# Worked Steps on an Antibody Interface with an LprI-like Domain

The target is the lysozyme inhibitor LprI-like N-terminal domain-containing protein from Phyllobacteriaceae.

Target sequence: MPKLRATLPIMAILMIAGATGTATAQDCNDAPTQAEMTECVAKAYEEADRKLNESYGKVTSRLSDLPEVKTRLTKAQRAWISFRDAECEFSNAQAGGGTLYATLINQCLTDMTNQRIEALEGFLQCEEGDISCPVPRD

Starting antibody, heavy and light variable domains, each numbered sequentially along its chain: VH: EVQLQQSGPELVKPGASVKVSCKASGYTFSSDKMYWVKQSHGKSLEWIGYIRQFTGYTSYNQKFKGKATLTVDKSSSTAFMHLNSLTSEDSAVYYCARDLVDVINTMYYWGQGTSVTVSS VL: DIVLTQSPASLAVSLGQRATISCKASQSLLKSGIEYLNWYQQKPGQPPKLLIYAASERASAIPARFSGSGSGTDFTLNIHPVQEEDAATYYCQQGVELPLTFGGGTKLEIK

A model of the two together, with the target as the first chain:
């Protein structure tokens, strides 16, 4: 009998690997239509936003005994969100009214949000005694 | 001051459609979510869905898919909810609400509500 | 869908006493160190008003007599001392997953 068995394991692996959402956000360029690409990048932003709020929540939780520092963090985060939104409008101004606008906006929002997540996660990893880090260790 | 101003009461016949508006002011229109919530008389609250005002992305409670359609007009800072094929079960007060960017899935600011009455 | 069960359905509390309202979730509301449980107050003819978010954080301008506690699946709203303006219906709401869901409400009366 020919090698039919090898094709089945590959299909099963793809079904299992479909649970590895880590590869899919960057693969939106492989979407077959513009509408599907736009939906893909919108979902990527939804996931980035969820991760942002989780990272932000971890940092604010460590500041529960430092209310004045927590207030400064809240102010910084709100200012950063305002900046992100304005920057993405500015940097994609040429695409306004075009069919790619929603795709480009969601990609911009996602990219900037991932950078902020990295910065917030960095505050959770401060070295003991680092006076430049306002977030206490556990 | 952040305000969400909703359109006025609607009295409509079964089978009709309505479109409820929610105009945001006191805020720069942003990527924040606008939530829509239903409250039947004397009953609890039901989440209908949300729309991100900046991108137009929508997420619906499965219970309201096909019943409600959420849209935005970014130029007027106005969100809309369209309800189709109305029945007496759709009679309720409908609210728009939004979170703060740092307090997600929490309805921090609320519109005043729009009463929809479906009556023959 | 996460079901939130509030108890009691109604209660009457004397002015100045403590009101205690329970919210139990059908599954944990804890995610990444945050308890995604909110409390709202609603007076007749008015929209809901946020009191407490993240189980225990008071929203802006909410008096200290309102406090929230609990974790996982069991949450409590306390009002102490109860004042006349606290007569209202109180709702819990989970924000950990979609669809967002609310409890059935607890009506507080001042006797």
């Amino acid at each position: 009998m020919p090698k039919l068995r090898a094709t089945l394991p590959i299909m099963a692996i793809l079904m299992i690997a479909g649970a590895t959402g880590t590869a899919t956000a960057q693969d939106c360029n492989d979407a077959p239509t513009q509408a599907e690409m736009t939906e893909c990048v919108a979902k990527a932003y939804e996931e980035a936003d969820r991760k942002l709020n989780e990272s932000y929540g971890k940092v604010t939780s460590r500041l529960s005994d430092l209310p004045e520092v927590k207030t400064r963090l809240t102010k910084a985060q709100r200012a950063w969100i305002s900046f992100r939104d304005a920057e993405c409008e500015f940097s994609n101004a040429q695409a306004g009214g075009g069919t790619l606008y929603a795709t480009l906006i969601n990609q911009c929002l996602t990219d900037m949000t991932n950078q902020r997540i990295e910065a917030l996660e960095g505050f959770l990893q401060c070295e003991e005694g680092d006076i430049s880090c306002p977030v206490p260790r556990d | 001051e952040v305000q969400l101003q909703q359109s006025g009461p609607e009295l409509v016949k079964p089978g009709a459609s309505v479109k409820v508006s929610c105009k945001a002011s006191g805020y720069t229109f942003s990527s924040d979510k606008m939530y829509w919530v239903k409250q039947s008389h004397g009953k609890s609250l039901e989440w209908i869905g949300y729309i991100r005002q900046f991108t137009g992305y929508t997420s619906y409670n499965q219970k309201f898919k096909g019943k409600a359609t959420l849209t935005v007009d970014k130029s007027s800072s106005t969100a809309f909810m369209h309800l189709n094929s109305l029945t007496s079960e759709d009679s309720a007060v409908y609210y728009c609400a939004r979170d703060l960017v740092d307090v997600i899935n929490t309805m921090y600011y609320w519109g005043q509500g729009t009463s929809v009455t479906v009556s023959s | 869908d996460i079901v939130l069960t509030q108890s009691p359905a109604s209660l009457a509390v004397s002015l100045g006493q403590r009101a205690t309202i329970s919210c139990k979730a059908s599954q944990s509301l804890l995610k990444s160190g945050i308890e995604y449980l909110n409390w709202y107050q609603q007076k007749p003819g008015q929209p809901p008003k946020l009191l407490i978010y993240a189980a225990s954080e008071r929203a802006s301008a909410i008096p200290a007599r309102f406090s929230g506690s609990g974790s996982g699946t069991d949450f409590t709203l306390n009002i102490h001392p109860v004042q006349e303006e606290d007569a209202a219906t109180y709702y819990c709401q989970q924000g950990v997953e979609l669809p967002l869901t609310f409890g059935g409400g607890t009506k507080l009366e001042i006797k």

Every structure and every change in binding below is computed by a model that scores predicted interfaces; nothing has been measured.

## CDR-H2 and its surroundings

Step 1. Is the variant with heavy Ser30 to His and heavy Arg52 to Asn a stronger or weaker binder than the parent sequence?

Result: Weaker, by prediction, so the parent sequence stays. In CDR-H2, Arg52 lies against the target's Tyr45 and forms salt bridges with Glu46 and Asp49. Asn52 only grazes Tyr45 and Glu46. In CDR-H1, residue 30 touches the target's Asp85 lightly either way. Heavy Lys33 picks up salt bridges to Glu46 and Asp49, but probably doesn't fully replace the charge that neutral Asn lacks.

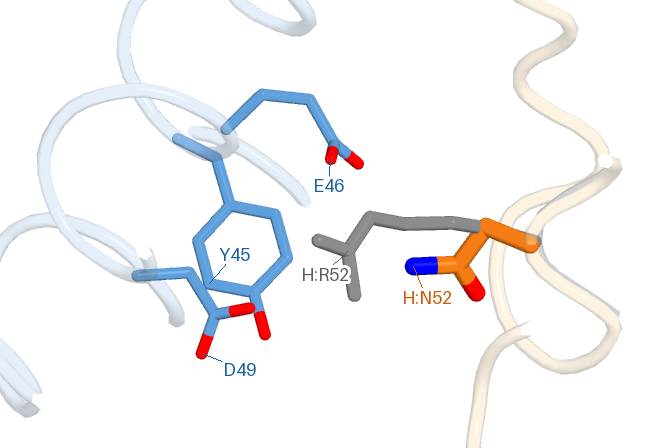
Heavy Arg52 to Asn, with the old side chain in gray, the new one in orange and the target's Tyr45, Glu46 and Asp49 in blue. Dashes in these pictures mark polar contacts in a single prediction; a bond that most other predictions lack is treated as absent in the text.

Step 2. Is complex formation with the target favoured or disfavoured by heavy Phe54 to Leu together with light Val96 to Tyr?

Result: Favoured, the model predicts, and both swaps join the parent sequence. In CDR-H2, Leu54 covers the same target residues as Phe54 did: Asp85, Glu89, Ile105 and Leu109. Light residue 96, in CDR-L3, has no lasting contact before or after. Nearby, heavy Thr55 now rests on Ile105 and heavy Lys74 hydrogen-bonds to Tyr101. These gains may help, but the contacts don't show which swap matters.

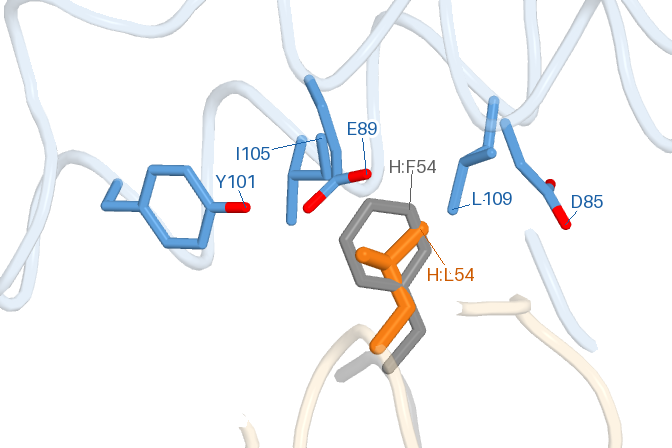
Heavy Phe54 to Leu, beside the target's Asp85, Glu89, Tyr101, Ile105 and Leu109.

Step 3. Could I trouble you to assess whether heavy Phe29 to Asp, heavy Leu54 to Tyr, light Ser32 to Tyr and light Ile34 to Tyr turn this binder into a better or a worse one?

Result: A much worse binder, by prediction; none is kept. Tyr54 holds on to Glu89 but loses Asp85, Ile105 and Leu109, perhaps because its larger, more polar ring suits this mixed patch less well than Leu. Asp29 (CDR-H1) merely brushes Arg78. In CDR-L1, Tyr32 gives up a hydrogen bond to Glu54 while touching Glu54 and Lys58, and Tyr34 loses Glu54 and Gly57. Heavy Ser31's hydrogen bonds to Arg84 and Asp85 vanish too. Four swaps at once leave the blame shared.

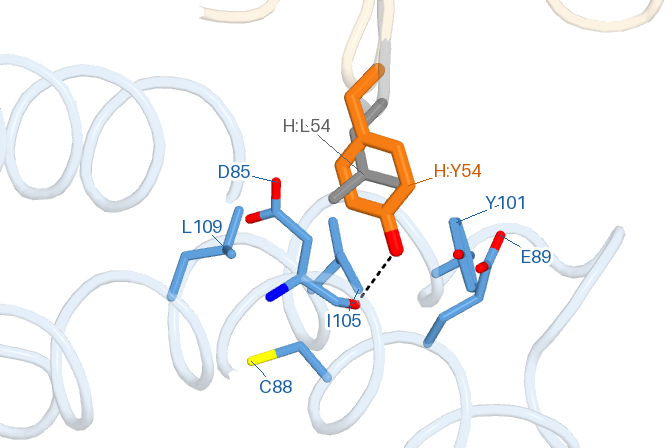
Heavy Leu54 to Tyr, near the target's Asp85, Cys88, Glu89, Tyr101, Ile105 and Leu109.

## Heavy loops facing CDR-L1

Step 4. Suppose someone swapped in heavy Lys33 to His, heavy Thr55 to Gln, heavy Ile104 to Lys and light Lys31 to Trp. Would that be an upgrade for binding?

Result: No, a predicted downgrade, and the parent sequence is unchanged. Some contacts actually grow: Gln55 (CDR-H2) adds Asn106 and Leu109 to Ile105, and light Trp31 (CDR-L1) covers Arg50 and Glu54 where Lys31 sat near the like-charged Arg50. Residue 33 (CDR-H1) grazes Glu46 throughout. In CDR-H3, however, Lys104 keeps Asn53 but loses Arg50 and a backbone hydrogen bond to Asn53. Placing a positive charge near Arg50 is a plausible cost.

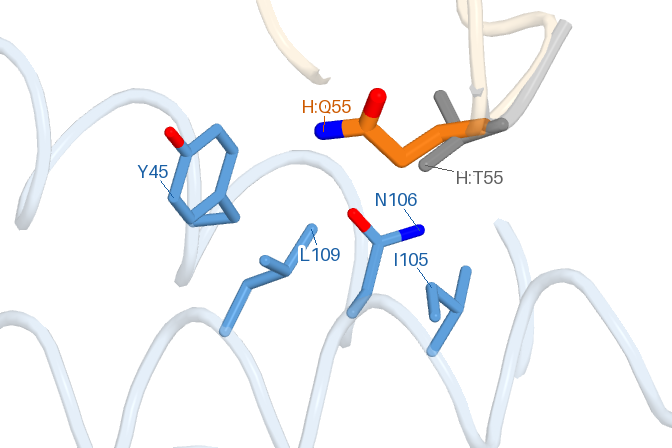
Heavy Thr55 to Gln, by the target's Tyr45, Ile105, Asn106 and Leu109.

Step 5. Assess whether heavy Phe29 to Met with heavy Ser31 to His damages binding to the target.

Result: It doesn't; predicted binding is stable, and the parent sequence carries on without these swaps. Residue 29 has no lasting contact in either version. Ser31, also in CDR-H1, hydrogen-bonds to Arg84 and Asp85 and touches Leu109. His31 keeps contact with Asp85 and Leu109 but hydrogen-bonds to Glu89 instead. Light Lys31 gains Glu54, while heavy Leu54 loses Asp85 and Glu89, and heavy Arg52 loses some contact with Glu46. The likely reading is that one polar side chain stands in for another.

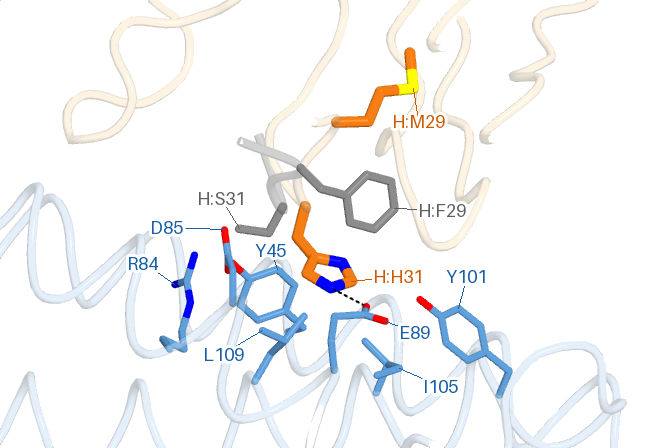
Heavy Ser31 to His and heavy Phe29 to Met, with the target's Arg84, Asp85, Glu89 and Leu109 among the residues drawn.

Step 6. Is the variant with heavy Arg52 to Tyr and light Tyr36 to Phe a stronger or weaker binder than the parent sequence?

Result: Much weaker, by prediction, so neither swap is kept. Tyr52 still touches Tyr45 and hydrogen-bonds to Asp49, but both salt bridges of Arg52, to Glu46 and Asp49, are gone. Light Tyr36, in CDR-L1, hydrogen-bonds to the target's Asn53; Phe36 only grazes Asn53 and Glu54. Heavy Lys33 gains a salt bridge to Asp49, and heavy Thr55 leaves Ile105. Losing charge at one site and a hydroxyl at the other probably both hurt, in unknown shares.

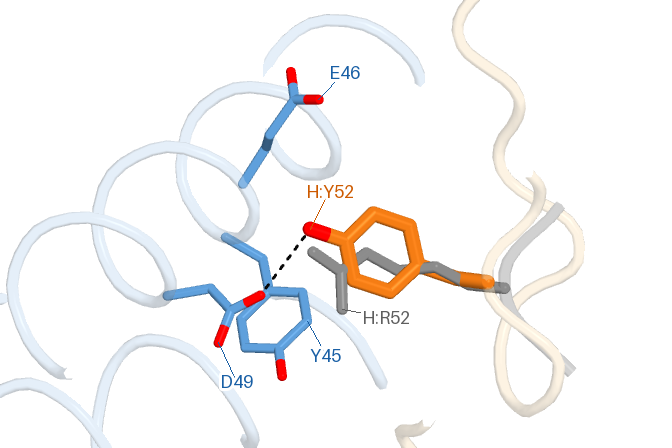
Heavy Arg52 to Tyr, facing the target's Tyr45, Glu46 and Asp49.

Step 7. Is complex formation favoured or disfavoured by heavy Ser30 to Arg, heavy Val101 to Tyr, heavy Val103 to Thr and light Lys31 to Leu?

Result: Disfavoured, in the model's view; the parent sequence stands. In CDR-H3, Val101 sits against Arg78 and Ile81, whereas Tyr101 only skims Asn53, Tyr56 and Thr74. Its neighbour Asp102 loses a salt bridge to Arg78, perhaps because the bulkier ring disturbs the loop. Arg30 drops the faint touch on Asp85, and Thr103 brushes Asn53 just as Val103 did. Light Leu31 gains Glu54, but light Ser32 loses some contact there and light Tyr36 loses its hydrogen bond to Asn53.

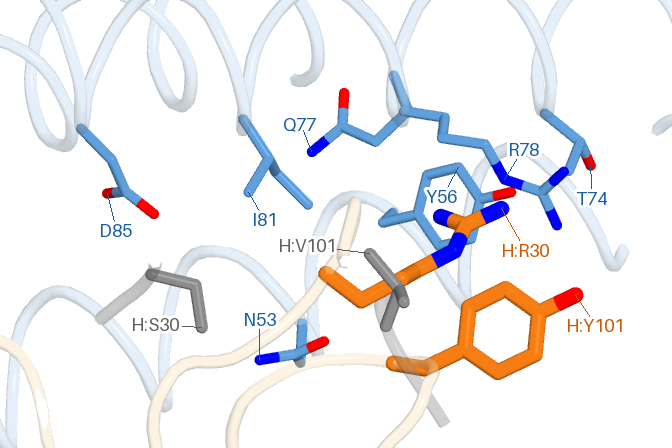
Heavy Val101 to Tyr and heavy Ser30 to Arg, with the target's Asn53, Tyr56, Arg78, Ile81 and Asp85 among the residues drawn.

## CDR-H3 and CDR-L1

Step 8. Could I trouble you to assess whether heavy Asp102 to Pro, heavy Asn105 to Pro, light Lys31 to His and light Ser32 to Asn make a better or a worse binder?

Result: A better binder, by prediction, and all four swaps are carried forward. The heavy chain pays a price: Asp102 gives up a salt bridge to Arg78 and its contacts with Tyr56, while Pro102 touches Asn53. Residue 105 has no lasting contact either way. Heavy Leu100 reaches Arg78, and Val101 reaches Tyr56 and Gln77, but Leu54 loses Ile105. On the light chain, His31 hydrogen-bonds to Arg50 and Glu54, and Asn32 to Glu54 and Lys58. Trading a like-charge clash at Arg50 for hydrogen bonds may explain part of the gain.

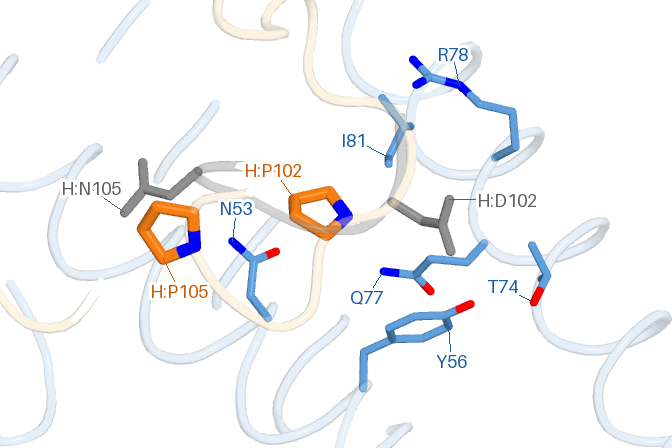
Heavy Asp102 to Pro and heavy Asn105 to Pro, near the target's Asn53, Tyr56, Gln77 and Arg78, among others.

Step 9. Suppose someone swapped in heavy Val103 to Gly and light Ile34 to Tyr. Would that be an upgrade for binding?

Result: Yes, a predicted upgrade, and both swaps enter the parent sequence. Val103 touches Tyr56 and Gly57; Gly103 barely meets Tyr56. Light Tyr34 rests on Glu54, as Ile34 did. The whole pose shifts: heavy Pro102 now covers Tyr56 and Gln77, taking over from Val101, and heavy Leu54 regains Ile105, while Leu100 leaves Arg78. Small, flexible Gly may let CDR-H3 resettle, though Tyr34 could contribute too.

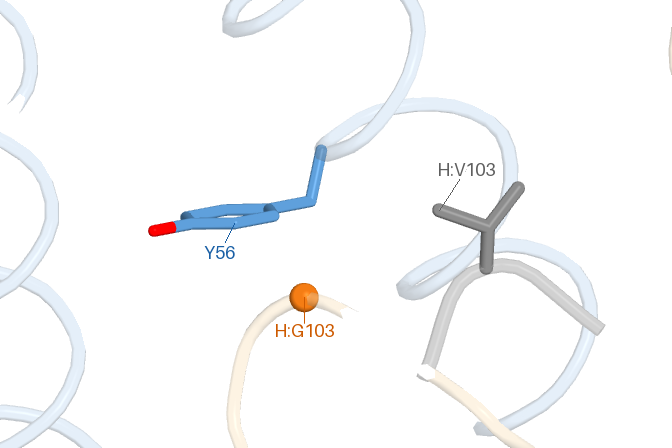
Heavy Val103 to Gly beside the target's Tyr56, with the old binder laid onto the new pose.

Step 10. Assess whether heavy Phe29 to Ile with heavy Pro102 to Leu damages binding to the target.

Result: It does; predicted binding suffers, and the parent sequence is kept. In the current pose Phe29 lies against Arg78 and Ile81, and Ile29 loses both, probably because it is smaller and lacks the ring. Leu102 keeps Tyr56, Gln77 and Arg78 and even adds Thr74, so its contacts don't account for the drop.

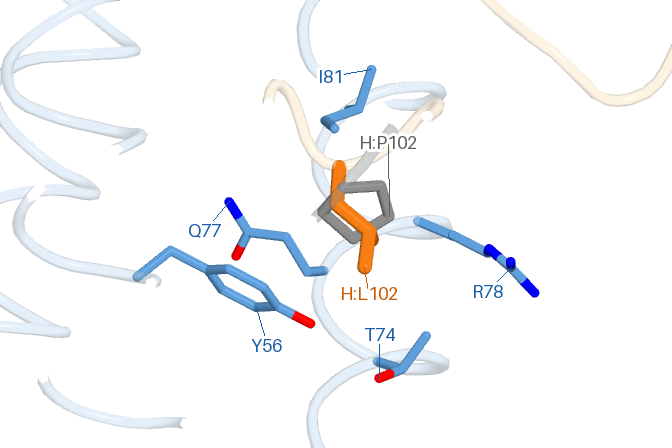
Heavy Pro102 to Leu, by the target's Tyr56, Thr74, Gln77, Arg78 and Ile81.

## CDR-H1 beside CDR-H2

Step 11. Is the variant with heavy Ser31 to Pro and heavy Leu54 to Glu a stronger or weaker binder than the parent sequence?

Result: Far weaker, by prediction; both swaps are dropped. The model can't place this variant reliably, so its new contacts can't be read. What is at stake is clear: Ser31's hydrogen bonds to Arg84 and Asp85, and Leu54's cover over Asp85, Glu89, Ile105 and Leu109. Glu54 would bring negative charge beside Asp85 and Glu89, a likely source of repulsion.

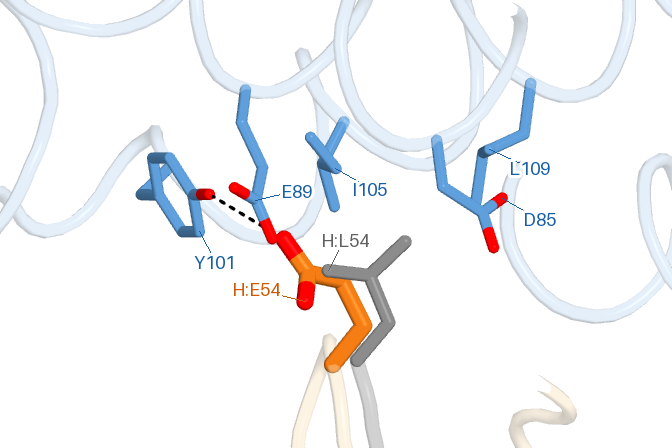
Heavy Leu54 to Glu, near the target's Asp85, Glu89, Tyr101, Ile105 and Leu109.

Step 12. Is complex formation favoured or disfavoured by heavy Ser31 to Asn together with heavy Arg52 to His?

Result: Strongly disfavoured, the model predicts, so the parent sequence remains. Asn31 touches Asp85 but loses every hydrogen bond Ser31 makes to Arg84 and Asp85. His52 keeps Tyr45 and loses Glu46 and Asp49. The pose shifts, and heavy Lys33 forms salt bridges to both acids, while heavy Tyr50 and Tyr57 lose contact with Glu46. His usually carries less positive charge than Arg, which probably makes it a poorer partner here.

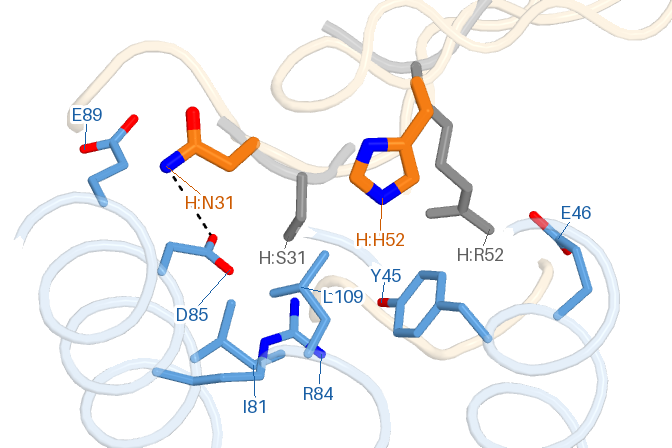
Heavy Arg52 to His and heavy Ser31 to Asn, with the target's Tyr45, Glu46, Arg84 and Asp85 among the residues drawn.

## CDR-L1 and its partners

Step 13. Could I trouble you to assess whether light Tyr34 to Gln and light Tyr36 to Ser make a better or a worse binder?

Result: A far worse binder, by prediction; neither is kept. Tyr36 hydrogen-bonds to and lies against both Arg50 and Glu54, and Ser36 reaches neither, presumably because it is too short. Gln34 swaps Glu54 for Gly57 and a hydrogen bond to Thr60. Light His31 loses contact with Arg50, as does light Tyr96, whose backbone had hydrogen-bonded there.

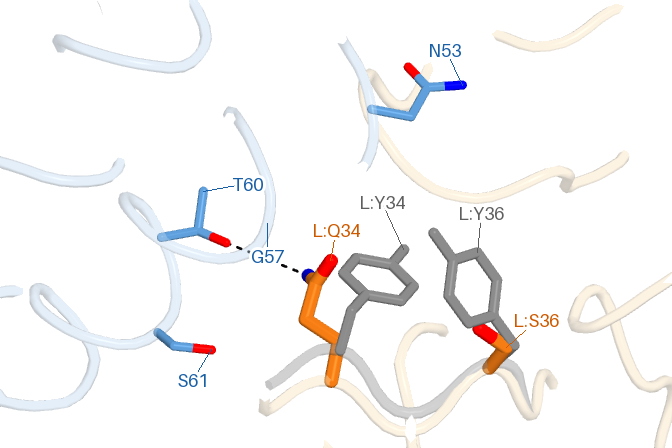
Light Tyr36 to Ser and light Tyr34 to Gln, near the target's Asn53, Gly57, Thr60 and Ser61, with the old binder laid onto the new pose.

Step 14. Suppose someone swapped in heavy Tyr50 to Asn and light Tyr36 to Glu. Would that be an upgrade for binding?

Result: No, a large predicted downgrade, and the parent sequence holds. Tyr50, in CDR-H2, hydrogen-bonds to and rests on Glu46; Asn50 has no lasting contact. Light Glu36 only grazes Arg50 and loses Glu54, whose matching negative charge may push it away. New contacts from heavy Lys33 to Glu46 and heavy Tyr57 to Glu39 don't rescue the prediction.

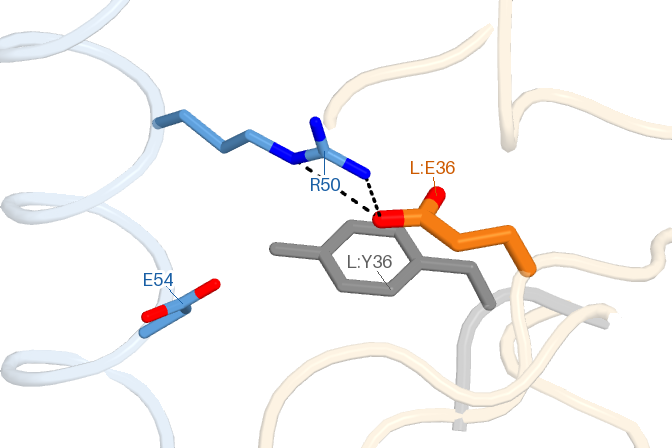
Light Tyr36 to Glu, facing the target's Arg50 and Glu54.

Step 15. Assess whether heavy Phe29 to Ala, heavy Ser30 to Asn, heavy Val101 to Met and light Tyr36 to Lys damage binding to the target.

Result: They do; predicted binding suffers badly, and all four are left out. Ala29 loses Arg78 and Ile81, and Asn30 makes only faint contact. Met101 gains Tyr56, Thr74, Gln77 and Arg78, but Pro102 gives up three of those same residues. Light Lys36 loses Arg50 and Glu54, and its positive charge probably sits poorly near Arg50.

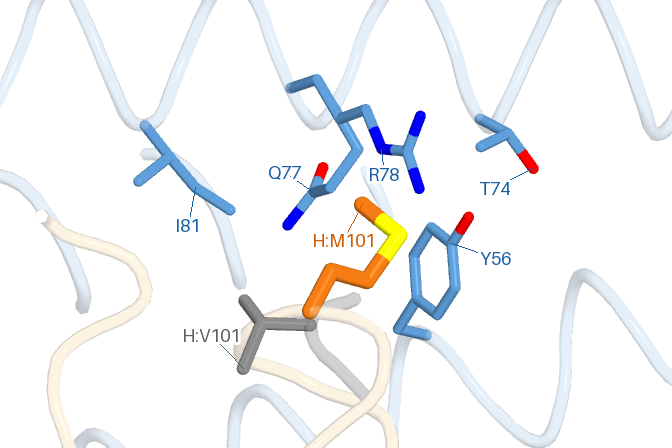
Heavy Val101 to Met, by the target's Tyr56, Thr74, Gln77, Arg78 and Ile81.

## The assembled interface

The best design overall is the parent sequence as it stands after step 9, predicted to bind far better than the starting antibody. It carries heavy Phe54 to Leu, Asp102 to Pro, Val103 to Gly and Asn105 to Pro, and light Lys31 to His, Ser32 to Asn, Ile34 to Tyr and Val96 to Tyr.

Final antibody, heavy and light variable domains: VH: EVQLQQSGPELVKPGASVKVSCKASGYTFSSDKMYWVKQSHGKSLEWIGYIRQLTGYTSYNQKFKGKATLTVDKSSSTAFMHLNSLTSEDSAVYYCARDLVPGIPTMYYWGQGTSVTVSS VL: DIVLTQSPASLAVSLGQRATISCKASQSLLHNGYEYLNWYQQKPGQPPKLLIYAASERASAIPARFSGSGSGTDFTLNIHPVQEEDAATYYCQQGYELPLTFGGGTKLEIK

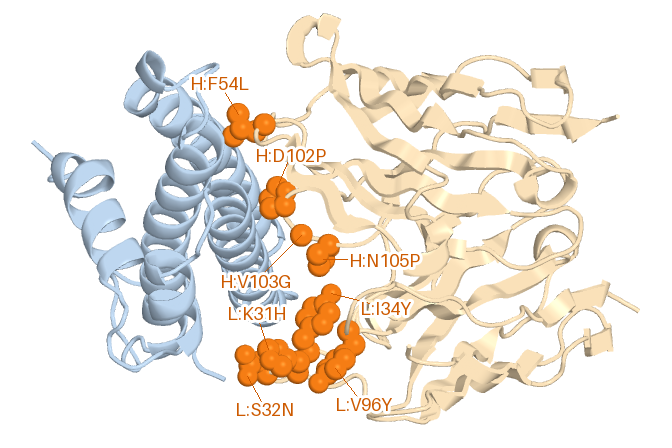
The whole final complex, with the target in pale blue, the binder in pale orange and the side chains that differ from the start as orange spheres.

## What this target wants from a binder

Every step combines swaps, so these lessons describe what the predictions favor, not proven effects of single residues.

Heavy position 52 wants Arg, facing the target's Glu46 and Asp49: Asn, Tyr and His all come with losses, even when Lys33 forms salt bridges nearby. Heavy Tyr50 supports the same acidic patch. Heavy 54 wants a compact hydrophobic side chain. Leu does best, while Tyr and Glu appear in much weaker variants. Heavy 31 favors a small polar residue; Ser works and His is tolerated, but Asn and Pro appear only in poor combinations. Heavy 29 favors Phe once it reaches Arg78 and Ile81.

In CDR-H3, Pro102 and Gly103 belong to the improved designs. Larger side chains at 101 don't help, even when Met adds contacts.

On the light chain, Tyr36 looks central, since Phe, Ser, Glu and Lys all accompany large losses. It offers both an aromatic ring and a hydroxyl to Arg50 and Glu54. His31 and Asn32 suit their polar surroundings. Tyr34 depends on context, appearing in one poor combination and one good one.

Avoid placing positive charge against Arg50, negative charge beside Asp85 and Glu89, or neutral side chains where Arg52 meets its acids. Nor should contacts simply be counted: several variants gain them and are still predicted to bind less well.